A tyrosine set among glutamates on a helix near the C-terminus is the most distinctive residue of the site examined here. The target was a thioredoxin family protein from Eubacterium, and the binder an antibody Fv. All structures were predicted, and the changes in binding were likewise computed rather than measured.

Target sequence: MIKIIDCYTPWCVACKNTDVIMESIKDIYEKKVEIQKIDMDKHPEIAEKLGVRSVPAVFFIKNGEVQEAVYGVKLLEQYYEILEKLLVEENV

Starting design: VH: EVQLQQSGAELVRPGALVKLSCKASGFTLSRSFMHWVKQRPEQGLEWIGRIIPYPGSIIYDPKFQGKASITADTSSNTAYLQLSSLTSEDTAVYYCARAGKGIGAGRLAYWGQGTSVTVSS VL: DIQMTQSPASLSVSVGETVTITCRASENINKFLAWYQQKQGKSPQLLVYAASILADGVPSRFSGSGSGTQYSLKINSLQSEDFGNYYCQHGGISRIWTFGGGTKLEIK

Predicted structure:
């Protein structure tokens, strides 16, 4: 199972693009993916731990370790390539 | 139960245009990966392209760029394949298929019954 | 663009035999490979995905294996319902999808 940390703030307009992509990912991968949205204004300690300097920022975690990070506005396909790689590696 | 119901056989003349349909039931088309595959008589399978209606993404094999147009109508839960400037090379069975979910989304888990298109003078 | 080379093109075998069909990719495809069965006059049906995972309802006499550029479908103890055409396929969400040329499996 892959955990996704979706870092956002309520005032982040660009984060709406990420929201749409996360909905699609949840629909496709269901129980294989856990998505946790984290408001960086309410949780600055998590922003510091992950090194988040701006939002949107998305982190892909496997076995408690960050495997990939995606910053800013990105295409749906970029997220799916990361997920397919990480999920296929689990199925060795 | 996931089902893909394709439109009926087509007999068309060279240079014509045809629009094939694929009606989905048992799932919502809007967030699904829908594919089109061509199979000429006694030949193998050729991938044409795929559509993700939401948030919106279409990819074609370069061989079908300009020949094929893939669209979807989410209100009727129906995908479409339009073929233009038909020639004898377009005589084939055309399948719609939905990708599987989870690991290895690069697979076609559900297939329609196919639509036969015959281009004759 | 990735080329998929499938062999053999045809096989003539008897019920109860074991066969292996191979598929070679022009580059490393990291196990993003599926196998399909197509019986005469029918739509293709998924057998194996992610190189080695059997699709739901597929008999255990089917197995897939491979990594990198080399992949195989093995059918143990062929049954009469196993005759038909077999295709390998590579694809991904952001990639162009490619089928192998096919293998026709016939009754000897």

Numbering is sequential along each chain. Binder residues are prefixed HC or LC, for heavy or light chain, and unprefixed residues belong to the target. Each round mutated the parent, meaning the best design so far. The first parent was the starting design, which could not be placed reliably on the target.

The first round combined HC R31K, HC A105K and LC F32H, which tended to worsen predicted binding. The mutations exchanged one cation for another in CDR-H1, added a charge to CDR-H3 and made an aromatic position in CDR-L1 more polar. Neither design had a dependable pose, so contacts could not explain the difference.

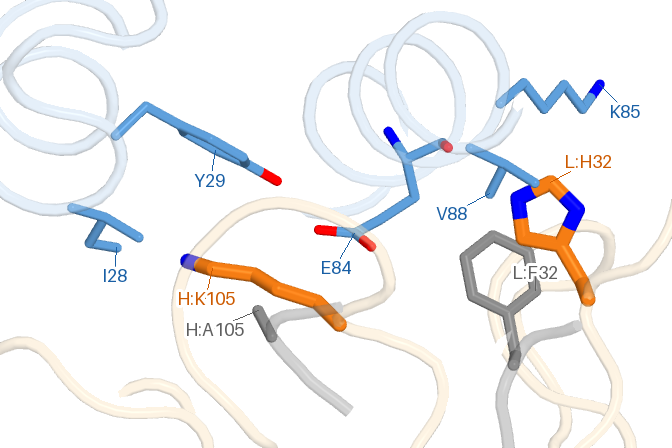
HC A105K and LC F32H are shown with target I28, Y29, E84, K85 and V88, with old side chains in gray, new ones in orange and target residues in blue. In every panel, a dashed line is a polar contact in that particular model; some don't hold up in repeat predictions, and the text doesn't count them.

For HC R31V, HC Y54F and HC S57Y, predicted binding was lower. CDR-H1 lost a positive charge, while CDR-H2 lost a tyrosine hydroxyl and gained a ring in place of serine. The binding mode remained uncertain.

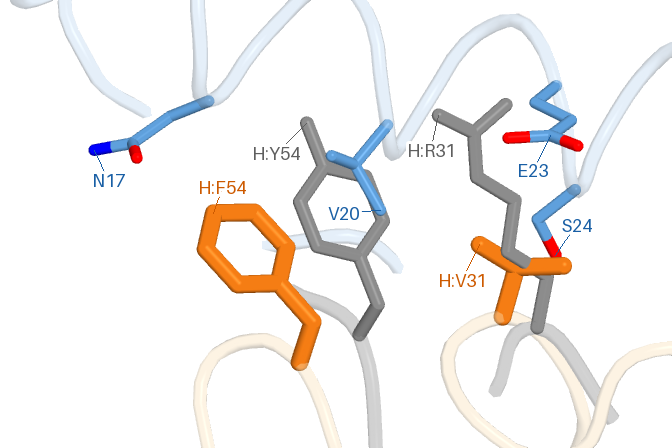
HC R31V and HC Y54F are shown with target N17, V20, E23 and S24, the old binder being laid onto the new pose.

With HC K101H, HC G102M and LC S94H in place, the modelled target was engaged less well than by the parent. CDR-H3 gave up a lysine and a flexible glycine, and a small hydroxyl side chain in CDR-L3 became a ring. No trustworthy interface emerged.

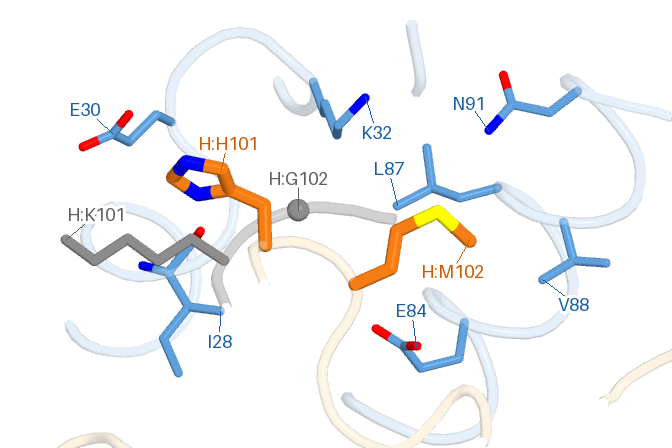
HC K101H and HC G102M are shown with target I28, E30, K32, L87 and N91.

The variant carrying HC R31T, HC I103Y and HC G104S was predicted to be less able to bind. It removed the CDR-H1 arginine and added bulk and hydroxyl groups to CDR-H3, but its placement was too doubtful to suggest a cause.

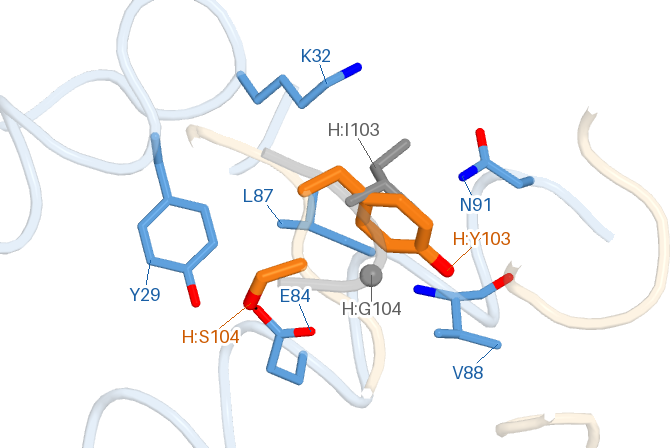
HC I103Y and HC G104S are shown with target Y29, K32, L87, V88 and N91.

In the model, HC R50N, LC F32V and LC I53L appeared to leave the binder worse at binding. A CDR-H2 charge was removed, the CDR-L1 ring became a short branched side chain, and a CDR-L2 isoleucine became its isomer. The pose was again unresolved.

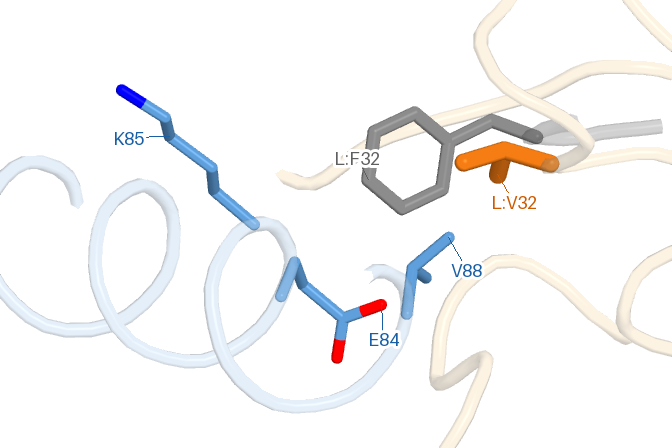
LC F32V is shown with target E84, K85 and V88.

The next round introduced HC S57F, HC G106A and LC F32M, which tended to weaken predicted binding. Phenylalanine and alanine added nonpolar bulk to the HC loops, and methionine offered a flexible substitute for the LC ring, yet no clear interface formed.

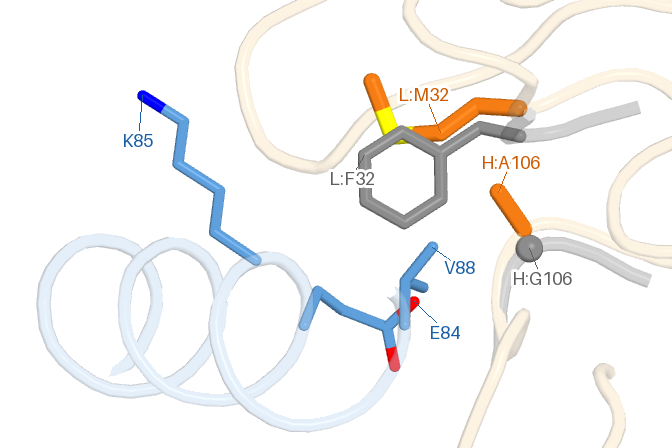
LC F32M and HC G106A are shown with target E84, K85 and V88.

For HC I52M, HC K101L and LC I93W, computed binding was lower. The set lengthened a CDR-H2 side chain, neutralized the CDR-H3 lysine and put a large indole into CDR-L3, without settling the pose. The starting design remained the parent.

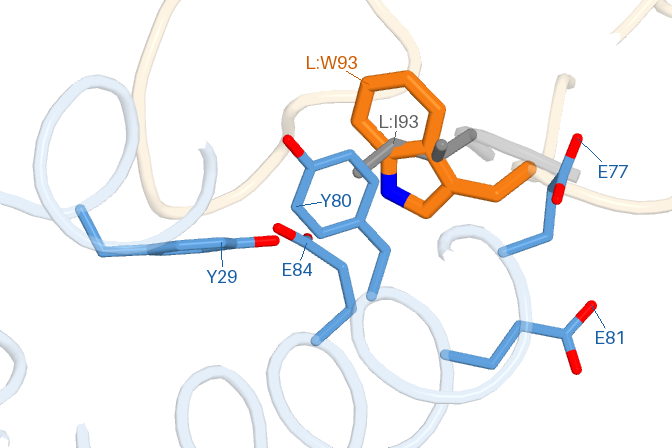
LC I93W is shown with target Y29, E77, Y80, E81 and E84.

With HC Y54F, LC G92S and LC I93L in place, the target was predicted to be engaged better than by the parent. A credible pose now appeared. HC F54 lay against V20 and E23, whose side-chain carbons offer a surface for a nonpolar ring. In CDR-L3, LC S92 hydrogen-bonded to E84, while LC L93 rested on the Y80 ring and bonded to E84 through its backbone.

A carboxylate can accept several hydrogen bonds, so hydroxyl and backbone donors beside a hydrophobic contact plausibly suited this helix. No mutation could be credited alone, and HC Y54F had already appeared in an unsuccessful combination. All three were carried forward.

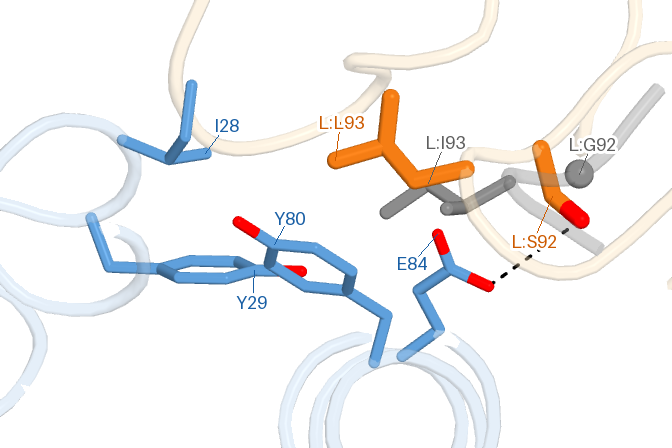
LC I93L and LC G92S are shown with target I28, Y29, Y80 and E84.

The variant with HC I103F, LC S92P and LC S94T was predicted to be far less able to bind, and its pose became unreliable. In the parent, HC I103 had contacted K32, both LC serines had hydrogen-bonded to E84, and LC S94 had also lain against E77 and E81. Proline has no hydrogen-bond donor and restricts the backbone, which may have disrupted the hold on E84. Threonine kept a hydroxyl but added a branch, and the contribution of that change or of the larger HC ring was unknown.

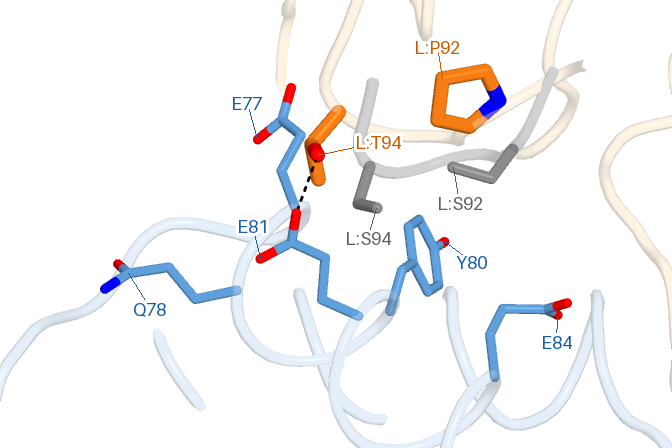
LC S94T and LC S92P are shown with target E77, Y80, E81 and E84.

In the model, HC R31L, HC K101F and LC L93Y appeared to leave the binder much worse at binding. The interface could no longer be defined. HC R31 had formed salt bridges with E23 and D27, which leucine cannot make, and HC K101 had grazed D27, I28 and E30. Removing both cations beside these acidic residues was a plausible cause, although tyrosine may also have fitted poorly where LC L93 had met Y80.

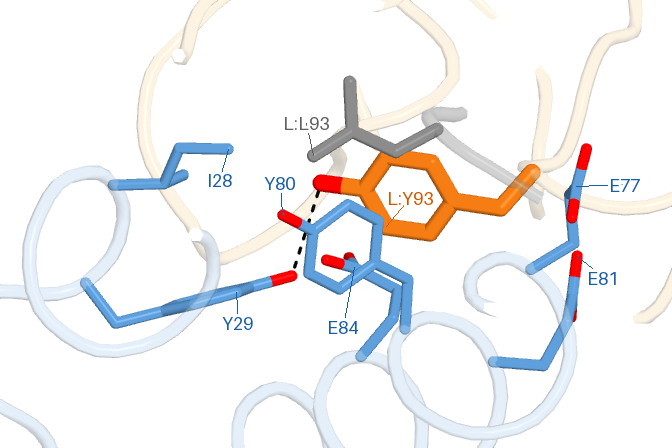
LC L93Y is shown with target I28, Y29, E77, Y80 and E84.

HC S32R, LC F32L and LC W97S came next and tended to improve predicted binding greatly. LC L32 retained the phenylalanine's contacts with E84 and V88. HC R32 only brushed D27 and I28, where the serine had made no lasting contact, and LC position 97 had no consistent target partner before or after. Elsewhere, HC K101 settled against E30 and LC K31 against V88.

The direct changes hardly explained so large a gain, and the loops may instead have seated better. Histidine, valine and methionine at LC position 32 had been tested in other combinations on a parent without a reliable pose, so they did not establish a preference for leucine. This variant became the parent.

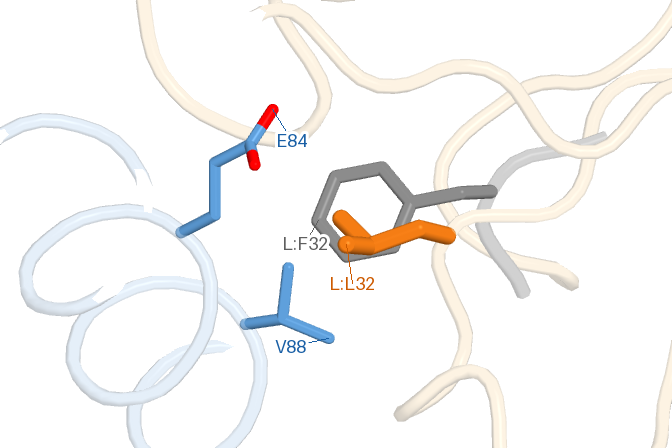
LC F32L is shown with target E84 and V88.

For HC G102R, LC S92E and LC S94P, predicted binding was far lower, and the model lost its defined pose. HC G102 had made a backbone-to-backbone hydrogen bond with I28, a close approach that a large side chain might obstruct. LC S92E put a negative charge where serine had bonded to E84, inviting repulsion, and LC S94P removed the other serine bonded to that glutamate. Any of these could have contributed.

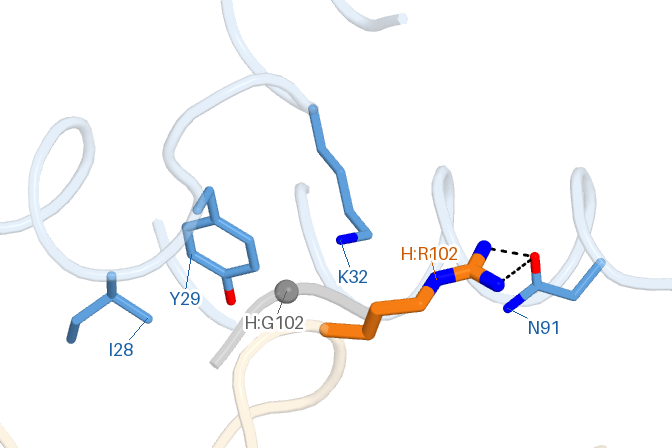
HC G102R is shown with target I28, Y29, K32 and N91.

With HC G100A, LC L93R and LC S94N in place, the modelled target was engaged much less well than by the parent. LC R93 kept the Y80 contact and the backbone bond to E84, while adding a hydrogen bond to Y29 and packing against E84. LC N94, however, retained only E77 and E81, losing the serine's contact with Y80 and its bond to E84. HC A100 lacked the glycine's faint contact with I28.

More distant contacts also shifted. HC R32 gained a salt bridge to D27 as HC R31 lost its own, and HC A105 reached E84, while HC K101 no longer lay against E30, nor LC K31 against V88. The new interactions apparently did not make up for those surrendered.

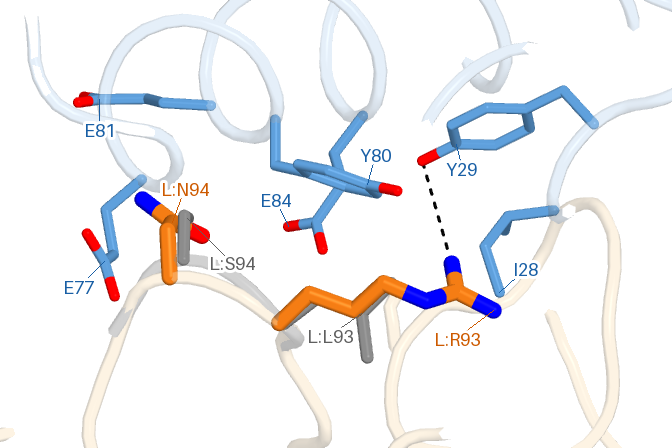
LC L93R and LC S94N are shown with target Y29, E77, Y80, E81 and E84.

The variant bearing HC I52L, HC A109D and LC I53N was predicted to be better able to bind. HC I52 had only skimmed S24 and L76, whereas the leucine sat firmly against L76, perhaps because its branch lies farther from the backbone. The other two positions made no persistent target contact before or after. HC K101 gained a hydrogen bond to the D27 backbone and packing against I28, although HC I59 lost its contact with E77. Closer hydrophobic fit was a reasonable explanation, but indirect effects could not be excluded. All three mutations were retained.

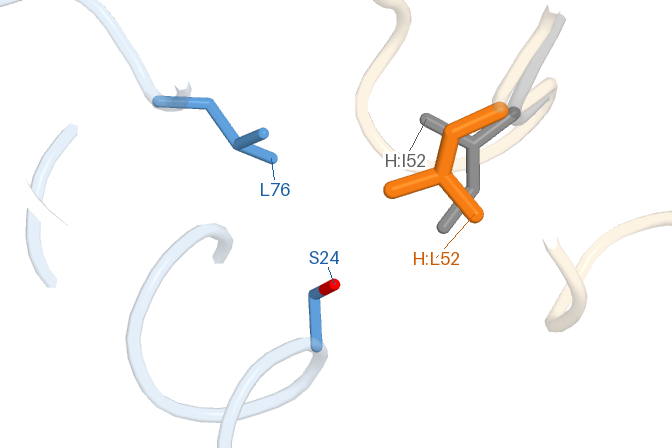
HC I52L is shown with target S24 and L76.

In the model, HC I103Q, LC S92H and LC S94P appeared to leave the binder worse at binding. HC Q103 traded the contact with K32 for one with V88, stayed against N91 and added a hydrogen bond to it. LC H92 lay against E81, LC P94 preserved the contacts with E77, Y80 and E81, and LC R95 gained a salt bridge to E81. However, the hydrogen bonds from both serines to E84 vanished, as did the backbone bond from LC L93, which now merely packed against that glutamate. Dismantling this network probably outweighed the gains, and the parent was kept.

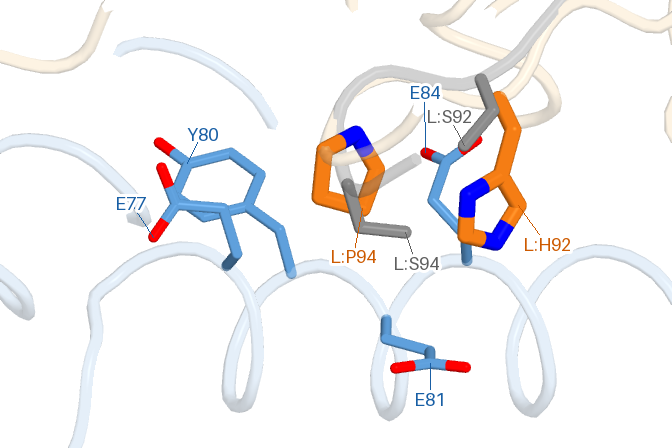
LC S94P and LC S92H are shown with target E77, Y80, E81 and E84.

The best design overall was therefore that of round 14. It carried HC S32R, I52L, Y54F and A109D together with LC F32L, I53N, G92S, I93L and W97S. Its interface was modelled with confidence, and its predicted binding was far better than that of the starting design.

Final design: VH: EVQLQQSGAELVRPGALVKLSCKASGFTLSRRFMHWVKQRPEQGLEWIGRILPFPGSIIYDPKFQGKASITADTSSNTAYLQLSSLTSEDTAVYYCARAGKGIGAGRLDYWGQGTSVTVSS VL: DIQMTQSPASLSVSVGETVTITCRASENINKLLAWYQQKQGKSPQLLVYAASNLADGVPSRFSGSGSGTQYSLKINSLQSEDFGNYYCQHGSLSRISTFGGGTKLEIK

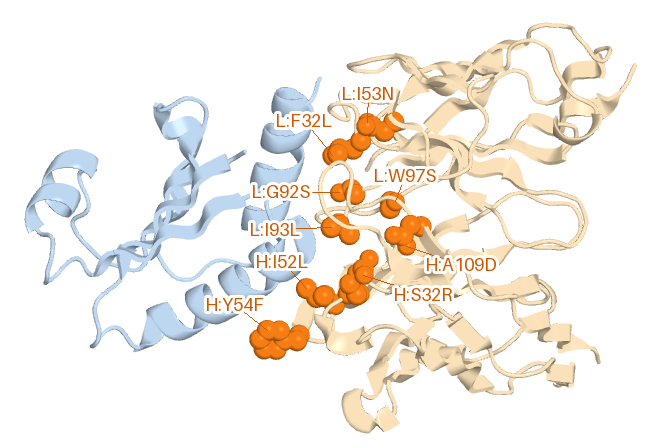
The whole final complex is shown with the target in pale blue, the binder in pale orange and side chains that differ from the start as orange spheres.

The predictions favored a binder that met this acidic, largely helical surface with hydrogen-bond donors and positive charges. E84 was held by small hydroxyl side chains at LC S92 and LC S94 and by the backbone of LC L93. HC R31 paired with E23 and D27, HC K101 with E30, and HC R50 with E77, which also took a hydrogen bond from HC S57. Between these polar anchors, nonpolar side chains covered the exposed hydrophobic residues: LC L93 and HC F33 on Y80, HC F33 on I28, HC L52 and HC P55 on L76, HC F54 and HC P55 on V20, and LC L32 on V88. In CDR-H3, HC G102 bonded to the I28 backbone and HC I103 lay against K32 and N91.

Because mutations were always tested in groups, the cautions are inferences. The predictions disfavored combinations that replaced either CDR-L3 serine, put larger residues at LC position 93 or HC position 102, or removed the cations facing E23, D27 and E30. Above all, they favored keeping the hydrogen bonds around E84 over trading them for new contacts nearby.